Target, an ATPase from Erythrobacteraceae: MADYLITGCSGGGKSTLIAELADRRFRIVTEPGRRLIADGITPWDDLRGFLLAAVDTARADLEIHRSTREPVFYDRGLIDALAGLERLGSGSVMDMLGSGRPYEGLVFIAPPWPEIHATDTDRQHAFDEAVEEYRHLAKLLPALGYRPVELPRTSVAERAALVLNALGI

Starting binder, a 68-residue minibinder: PLSSLYRFYFYQFVADVGDDDDDVYEMFKLFAKLTNAQKSEAMTKWAKYGMTSEEFRKEIEELLESNQ

Here is the predicted structure of the unmutated complex.
Amino acid sequence: MADYLITGCSGGGKSTLIAELADRRFRIVTEPGRRLIADGITPWDDLRGFLLAAVDTARADLEIHRSTREPVFYDRGLIDALAGLERLGSGSVMDMLGSGRPYEGLVFIAPPWPEIHATDTDRQHAFDEAVEEYRHLAKLLPALGYRPVELPRTSVAERAALVLNALGI
Amino acid sequence: PLSSLYRFYFYQFVADVGDDDDDVYEMFKLFAKLTNAQKSEAMTKWAKYGMTSEEFRKEIEELLESNQ
Repeated sequence: MADYLITGCSGGGKSTLIAELADRRFRIVTEPGRRLIADGITPWDDLRGFLLAAVDTARADLEIHRSTREPVFYDRGLIDALAGLERLGSGSVMDMLGSGRPYEGLVFIAPPWPEIHATDTDRQHAFDEAVEEYRHLAKLLPALGYRPVELPRTSVAERAALVLNALGI
Repeated sequence: PLSSLYRFYFYQFVADVGDDDDDVYEMFKLFAKLTNAQKSEAMTKWAKYGMTSEEFRKEIEELLESNQ
């Protein structure tokens, strides 16, 4: 199996890394939530329904690539959707995931990038949200048996190199 | 907790386009003033048509003007 999850905070450079891997001709699976929104299914209409659909979409993505031998990089996925349901009070990720273990054991996490000049209290809540989501993932992933690997706060080329070197590819 | 989840999903989709954090935050403040139906309309267009940050901000502003 060669299914690799890339997750983490908004603003942590995840999307630029995904684009770089695509430019290097790796297989990429786009974010389930974005595809749902393009189809008119949004969290602002029905947050629980959106998250349930994201679970179904992420499971279908994994099934499509079940026999793929080459690396596949997932721009968020099943763990992220289940984490959203957990935050909504719909049960634990452990229970909802069950005995399956999607994705390879190494999971790449985009950290919150500290705002060096962040003295504006109006922006503090966005950073606090990013830190909270990062802390949630950082606790959740090891509890599920994954080894999180934090993406460095470096150029996109260096971040891509870190990912590929960690995977021996 | 519910409003933080809505902010989380806005940032999840919009902040990853390489925009300045200040610009994303100001855009979120405008977005937050939309009705839920307008939020869904704006985000669906953004996702479907691959809007730039400038195009998306203009869409939000137009929807806000229609509320007056």

The target's site combines a hydrophobic patch (I37, P43, W44, L47, F50), a glycine-rich loop (S10 to G12) and charged residues such as E31, R34, E129 and E133. All structures and binding outcomes here come from computation, not measurement. Each mutant carries replacements in the binder and is compared with the reference, the best design so far, which it displaces only by improving on it.

## Mutant 1: S4F/F31W

S4 grazes target E129, and F31 rests on target W44. Is the binder predicted to attach better after S4F/F31W?

Result: No, less well. No reliable pose emerges. Extra bulk may be the trouble, at either position.

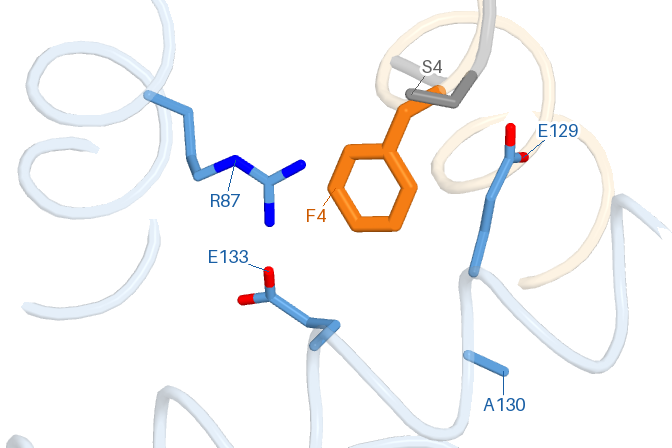
S4F near target R87, E129 and E133, with the old side chain gray, the new one orange and target residues blue. In every panel, a dashed line is a polar contact in that particular model; the text counts only contacts that most of the models share.

## Mutant 2: Y9H

Y9, in helix 1, lies against target P43, L47, F50 and L51. How does Y9H stack up on predicted binding?

Result: Behind the reference, with no dependable pose. The smaller, more polar histidine probably suits this hydrophobic patch less well.

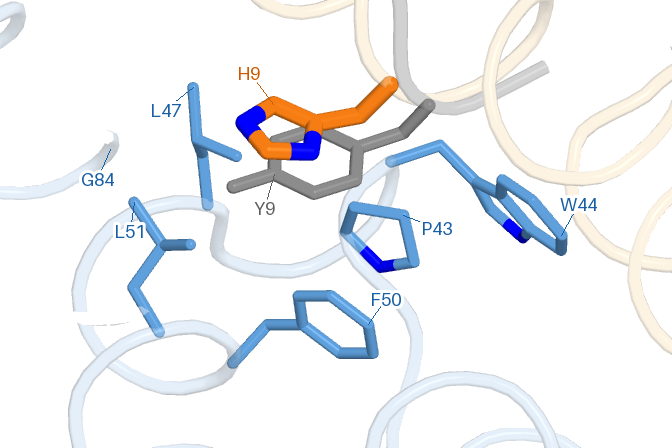
Y9H among target P43, L47, F50 and L51.

## Mutant 3: F13L/D16Y

F13 nestles among target E31, G33, R34, I37 and F50. D16 touches target S15 and hydrogen-bonds to the G11 backbone. Would you expect F13L/D16Y to loosen the hold?

Result: Yes, the predicted hold loosens greatly, and placement is uncertain. Losing either the ring or the carboxylate could be responsible.

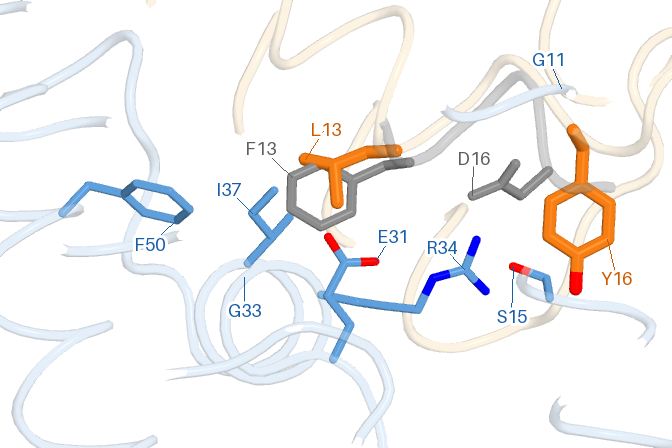
F13L/D16Y with target G11, S15, R34 and F50.

## Mutant 4: D16E/Y25L/S40R/A47V

On the target, D16 bonds to G11, Y25 meets D122 and R123, S40 hydrogen-bonds to T42 and D45, and A47 touches I37 and A38. Do these replacements improve modelled attachment?

Result: No, it is far poorer. With four changes and no trustworthy pose, the cause stays open.

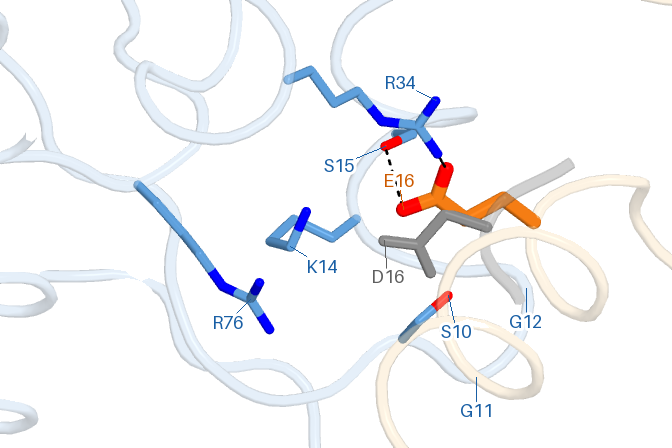
D16E beside target G11, K14 and S15.

## Mutant 5: Y9W/D16L

Y9 fills the target's hydrophobic patch, while D16 bonds to its glycine-rich loop. Where does Y9W/D16L stand on predicted binding?

Result: Behind the reference, without a reliable pose. Tryptophan may be too large, and leucine's side chain cannot hydrogen-bond.

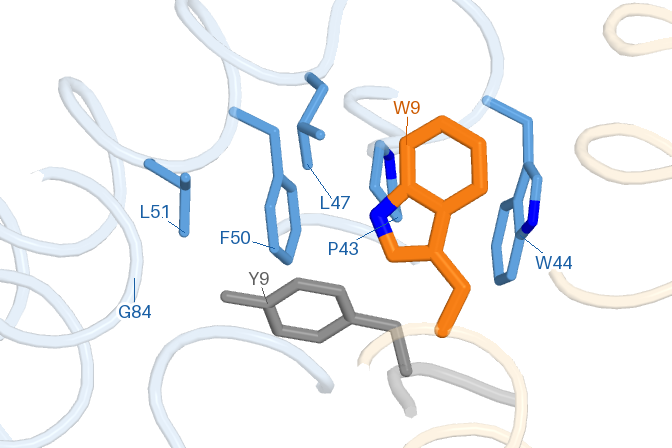
Y9W laid onto the earlier design's pose, near target P43, L47 and F50.

## Mutant 6: W46F

W46, in helix 3, leans on target R34. Should W46F loosen the hold?

Result: No, it is predicted to tighten it, and becomes the reference. F46 only brushes target R34, while binder K48 gains contact with target A38. The smaller ring may let this helix settle better.

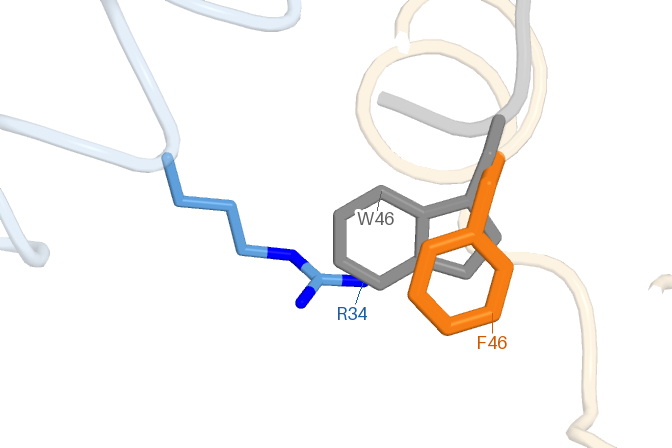
W46F beside target R34.

## Mutant 7: D21Y

D21, in helix 2, lightly touches target I116 and F127. Is attachment predicted to improve with D21Y?

Result: No, it drops sharply. Y21 hydrogen-bonds to the target's S10 backbone and binder M43 gains target I37, but binder Y9 loses target P43. These small changes hardly explain the drop.

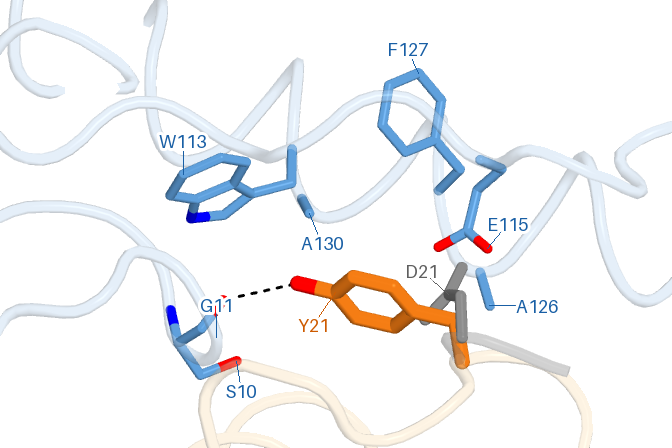
D21Y near target S10, W113 and F127.

## Mutant 8: R7P/Y9W/F13M/K48H

R7 forms a salt bridge with target E129, Y9 and F13 flank target F50, and K48 touches target A38. How does this mutant compare on computed binding?

Result: Far behind, with no credible pose. Proline could disrupt helix 1, though both interface rings change too.

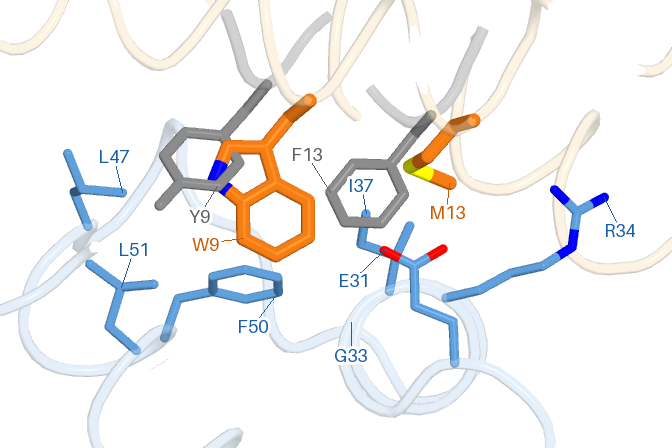
F13M and Y9W with target R34, I37, L47 and F50.

## Mutant 9: D20S

D20 sits in a loop with no lasting target contact. Would you expect D20S to weaken the hold?

Result: No, the predicted hold strengthens, making this the reference. S20 also stays clear of the target. Binder Y6 and D16 gain hydrogen bonds involving backbone at target W44 and G11, and binder A15 meets target S10, though binder V17 leaves target G13. The benefit seems indirect, perhaps through loop shape or reduced negative charge.

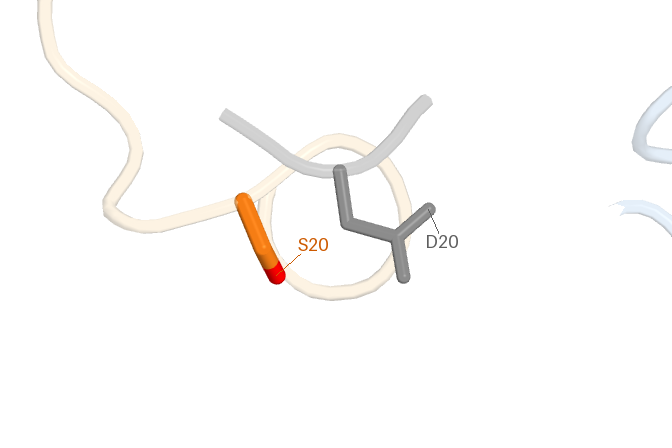
D20S, with no target residue close enough to draw.

## Mutant 10: L5D

L5, early in helix 1, packs against target L47. Does the modelled binder attach better after L5D?

Result: No, much less well. D5 scarcely reaches target L47. Binder Q12 gains a hydrogen bond to target E133, but binder Y6, Y9 and S40 lose contacts at target W44 and T42. A charge probably fits poorly against this greasy surface.

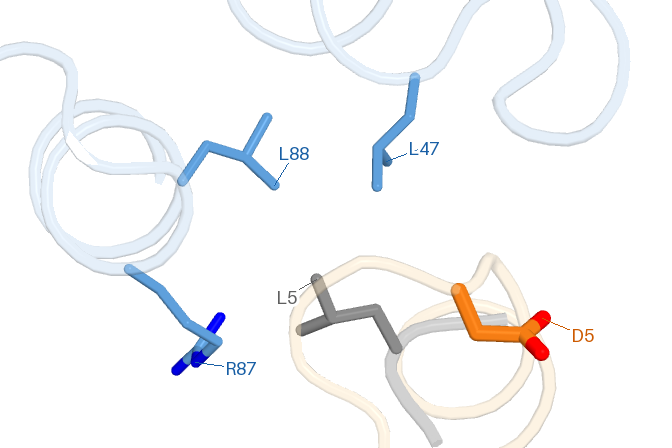
L5D near target L47, R87 and L88.

## Mutant 11: Y6S/D21Y

Y6 packs on target W44 and shares a backbone hydrogen bond with it, while D21 now touches target W113. How does Y6S/D21Y fare on predicted binding?

Result: It trails the reference. Y21 reaches target A126, F127 and A130, but S6 only grazes target W44, and binder D16 lets go of target G11 and S15. The losses plausibly outweigh the new packing.

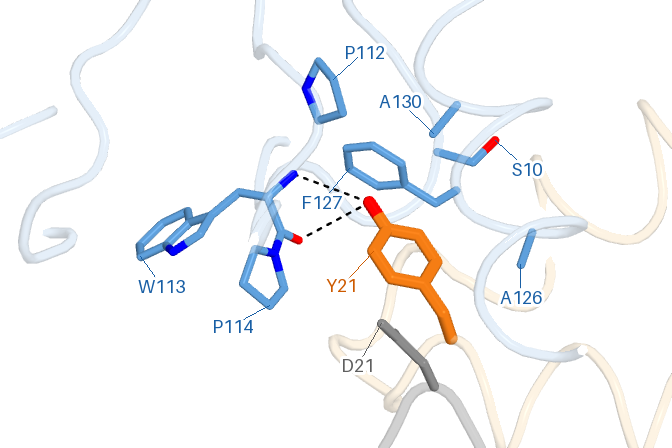
D21Y near target A126, F127 and A130.

## Mutant 12: Y25D/G50D

Y25 rests on target D122, and loop residue G50 has no steady partner. Is Y25D/G50D likely to loosen the hold?

Result: No, it tightens in the prediction, and both replacements join the reference. D25 hydrogen-bonds to the backbone of target H125 and A126, D50 forms a salt bridge with target R34, and binder L5 gains target R87. Both carboxylates find suitable partners, so either may be helping.

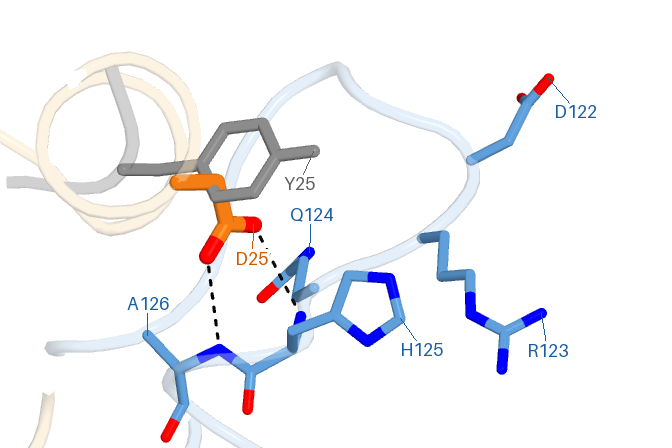
Y25D beside target D122, H125 and A126.

## Mutant 13: L5D

L5 now touches target L47, R87 and L88. In this setting, does L5D improve predicted attachment?

Result: No, it is far weaker. The binder shifts, leaving D5 near the like charge of target E129. Binder R7 pairs with target D122, but binder Y6 loses target L47 and F8 loses target E133. Leucine probably helps seat helix 1.

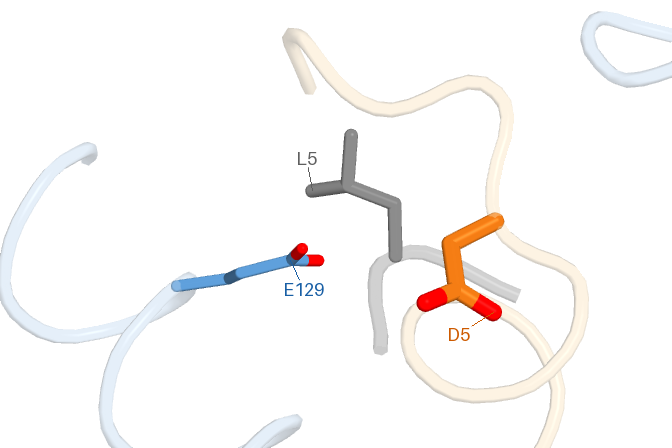
L5D near target E129, with the old binder laid onto the new pose.

## Mutant 14: L2I/F13I/N36T/S40Q

L2 skims target L47 and L88, F13 sits between target R34 and F50, N36 skims target W44, and S40 hydrogen-bonds to target T42. Where does this mutant land on modelled binding?

Result: Far behind, and its pose is unresolved. Losing the ring at 13 is one suspect among four.

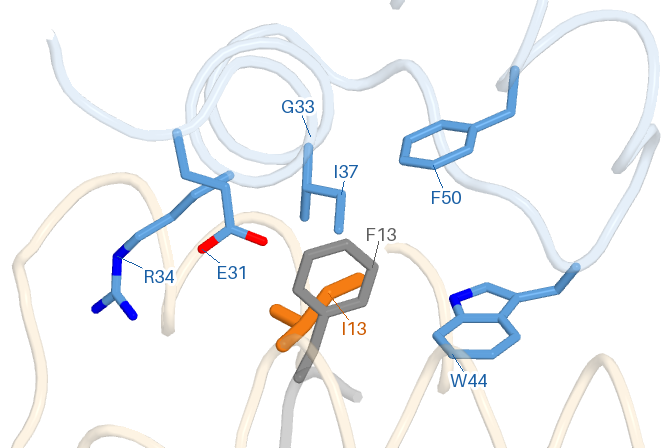
F13I among target R34, I37 and F50.

## Mutant 15: L5D/F13Y

L5 contacts target L47, R87 and L88, and F13 spans target E31 to F50. Would you expect L5D/F13Y to loosen the hold?

Result: Yes, the predicted hold loosens. The binder shifts again, putting D5 near target E129. Y13 hydrogen-bonds to target E31 but misses G33 and F50. The setback is milder than with L5D alone, suggesting that tyrosine partly compensates.

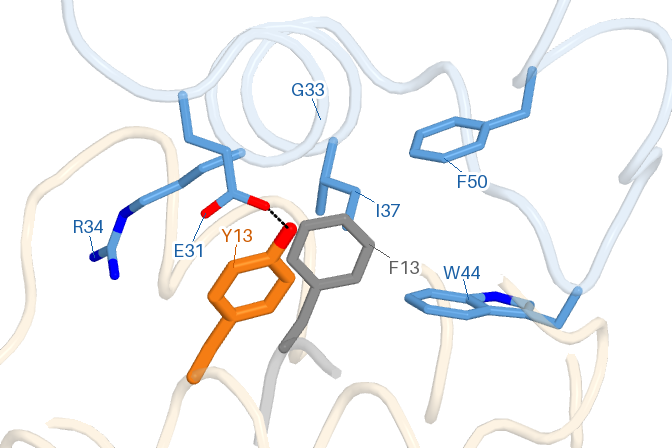
F13Y with target E31, R34 and I37.

## Mutant 16: L5M/F8Y/Q12M/F31Y

On the target, L5 meets L47, R87 and L88, F8 meets R87, E129 and E133, Q12 touches R76 and hydrogen-bonds to E133, and F31 meets W44. Is this mutant predicted to attach better?

Result: No, far less well. In a shifted pose, M5 moves toward target P43 and W44, Y8 takes over the bond to target E133, M12 leaves target R76, and Y31 loses steady contact. Binder Y6 and Y9 both leave target L47, which may matter, but no single replacement can be blamed.

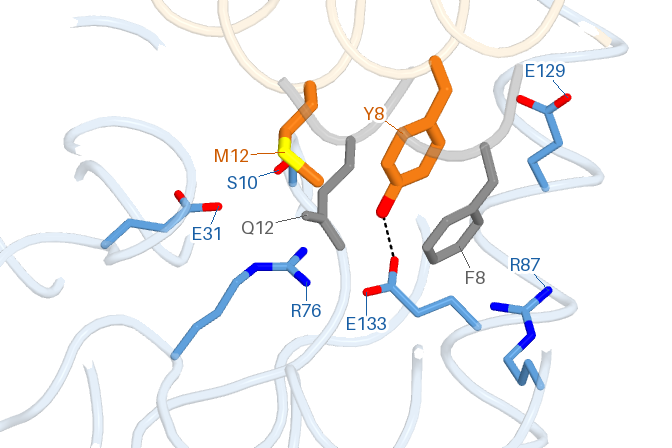
Q12M and F8Y with target S10, R76, E129 and E133.

## Mutant 17: F13Y/D21Y/F46L/K48R

F13 occupies its pocket beside target E31, D21 hydrogen-bonds to target H117 and touches A126, F46 brushes target R34, and K48 touches target A38. How does this mutant stack up on predicted binding?

Result: Ahead, so all four replacements are kept. Y13 retains the pocket contacts and adds a hydrogen bond to target E31. Y21 packs on target A126 and F127, L46 still only brushes target R34, and R48 hydrogen-bonds to the target's A38 backbone. The added bonds may help, but the credit cannot be divided.

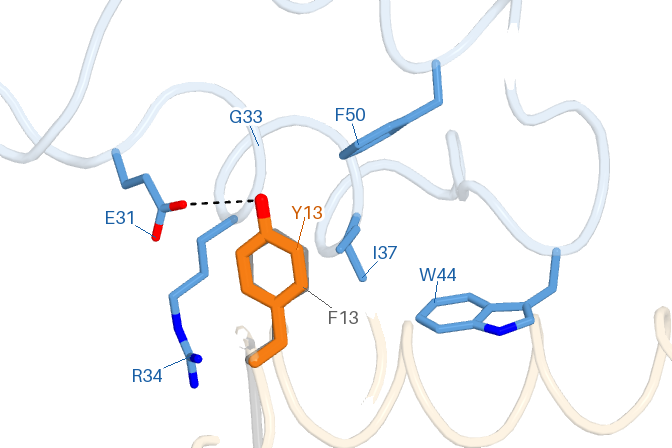
F13Y among target E31, R34, I37 and F50.

## What the target favors

The best design carries F13Y/D20S/D21Y/Y25D/W46L/K48R/G50D. It is predicted to bind far better than the start, with a confidently modelled interface.

Final sequence: PLSSLYRFYFYQYVADVGDSYDDVDEMFKLFAKLTNAQKSEAMTKLARYDMTSEEFRKEIEELLESNQ

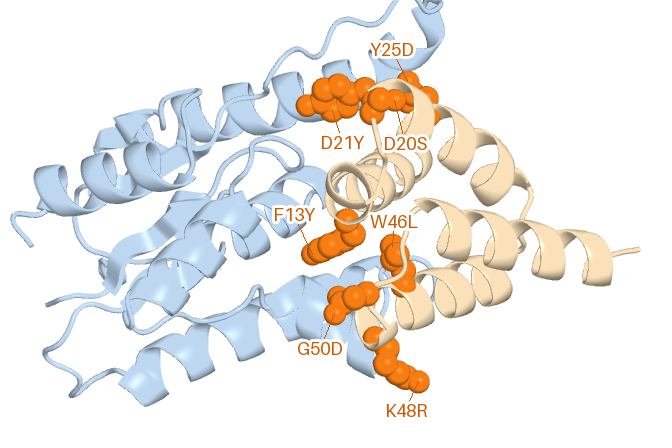
The final complex, with the target pale blue, the binder pale orange and side chains that differ from the start as orange spheres.

The predictions favor a hydrophobic face on binder helix 1: leucine at 5 and tyrosines at 6 and 9 against the target's W44 and L47 patch. Binder position 13 appears to want an aromatic ring, with tyrosine also reaching target E31. Binder F31 and M43 add packing on target W44.

Around this core, the models favor polar side chains with definite partners: binder Q12 with target E133, D16 with G11, D25 with A126, S40 with T42 and D45, R48 with A38, and D50 with R34. Serine at 20 and something smaller than tryptophan at 46 help despite little direct contact. Tyrosine at 21 depends on context, setting back an earlier design on its own yet appearing in the best.

The predictions argue against aspartate at 5 and histidine at 9. Mutants that remove the ring at 13, replace D16 or put tryptophan at 9 also all fall behind, although each carries other replacements.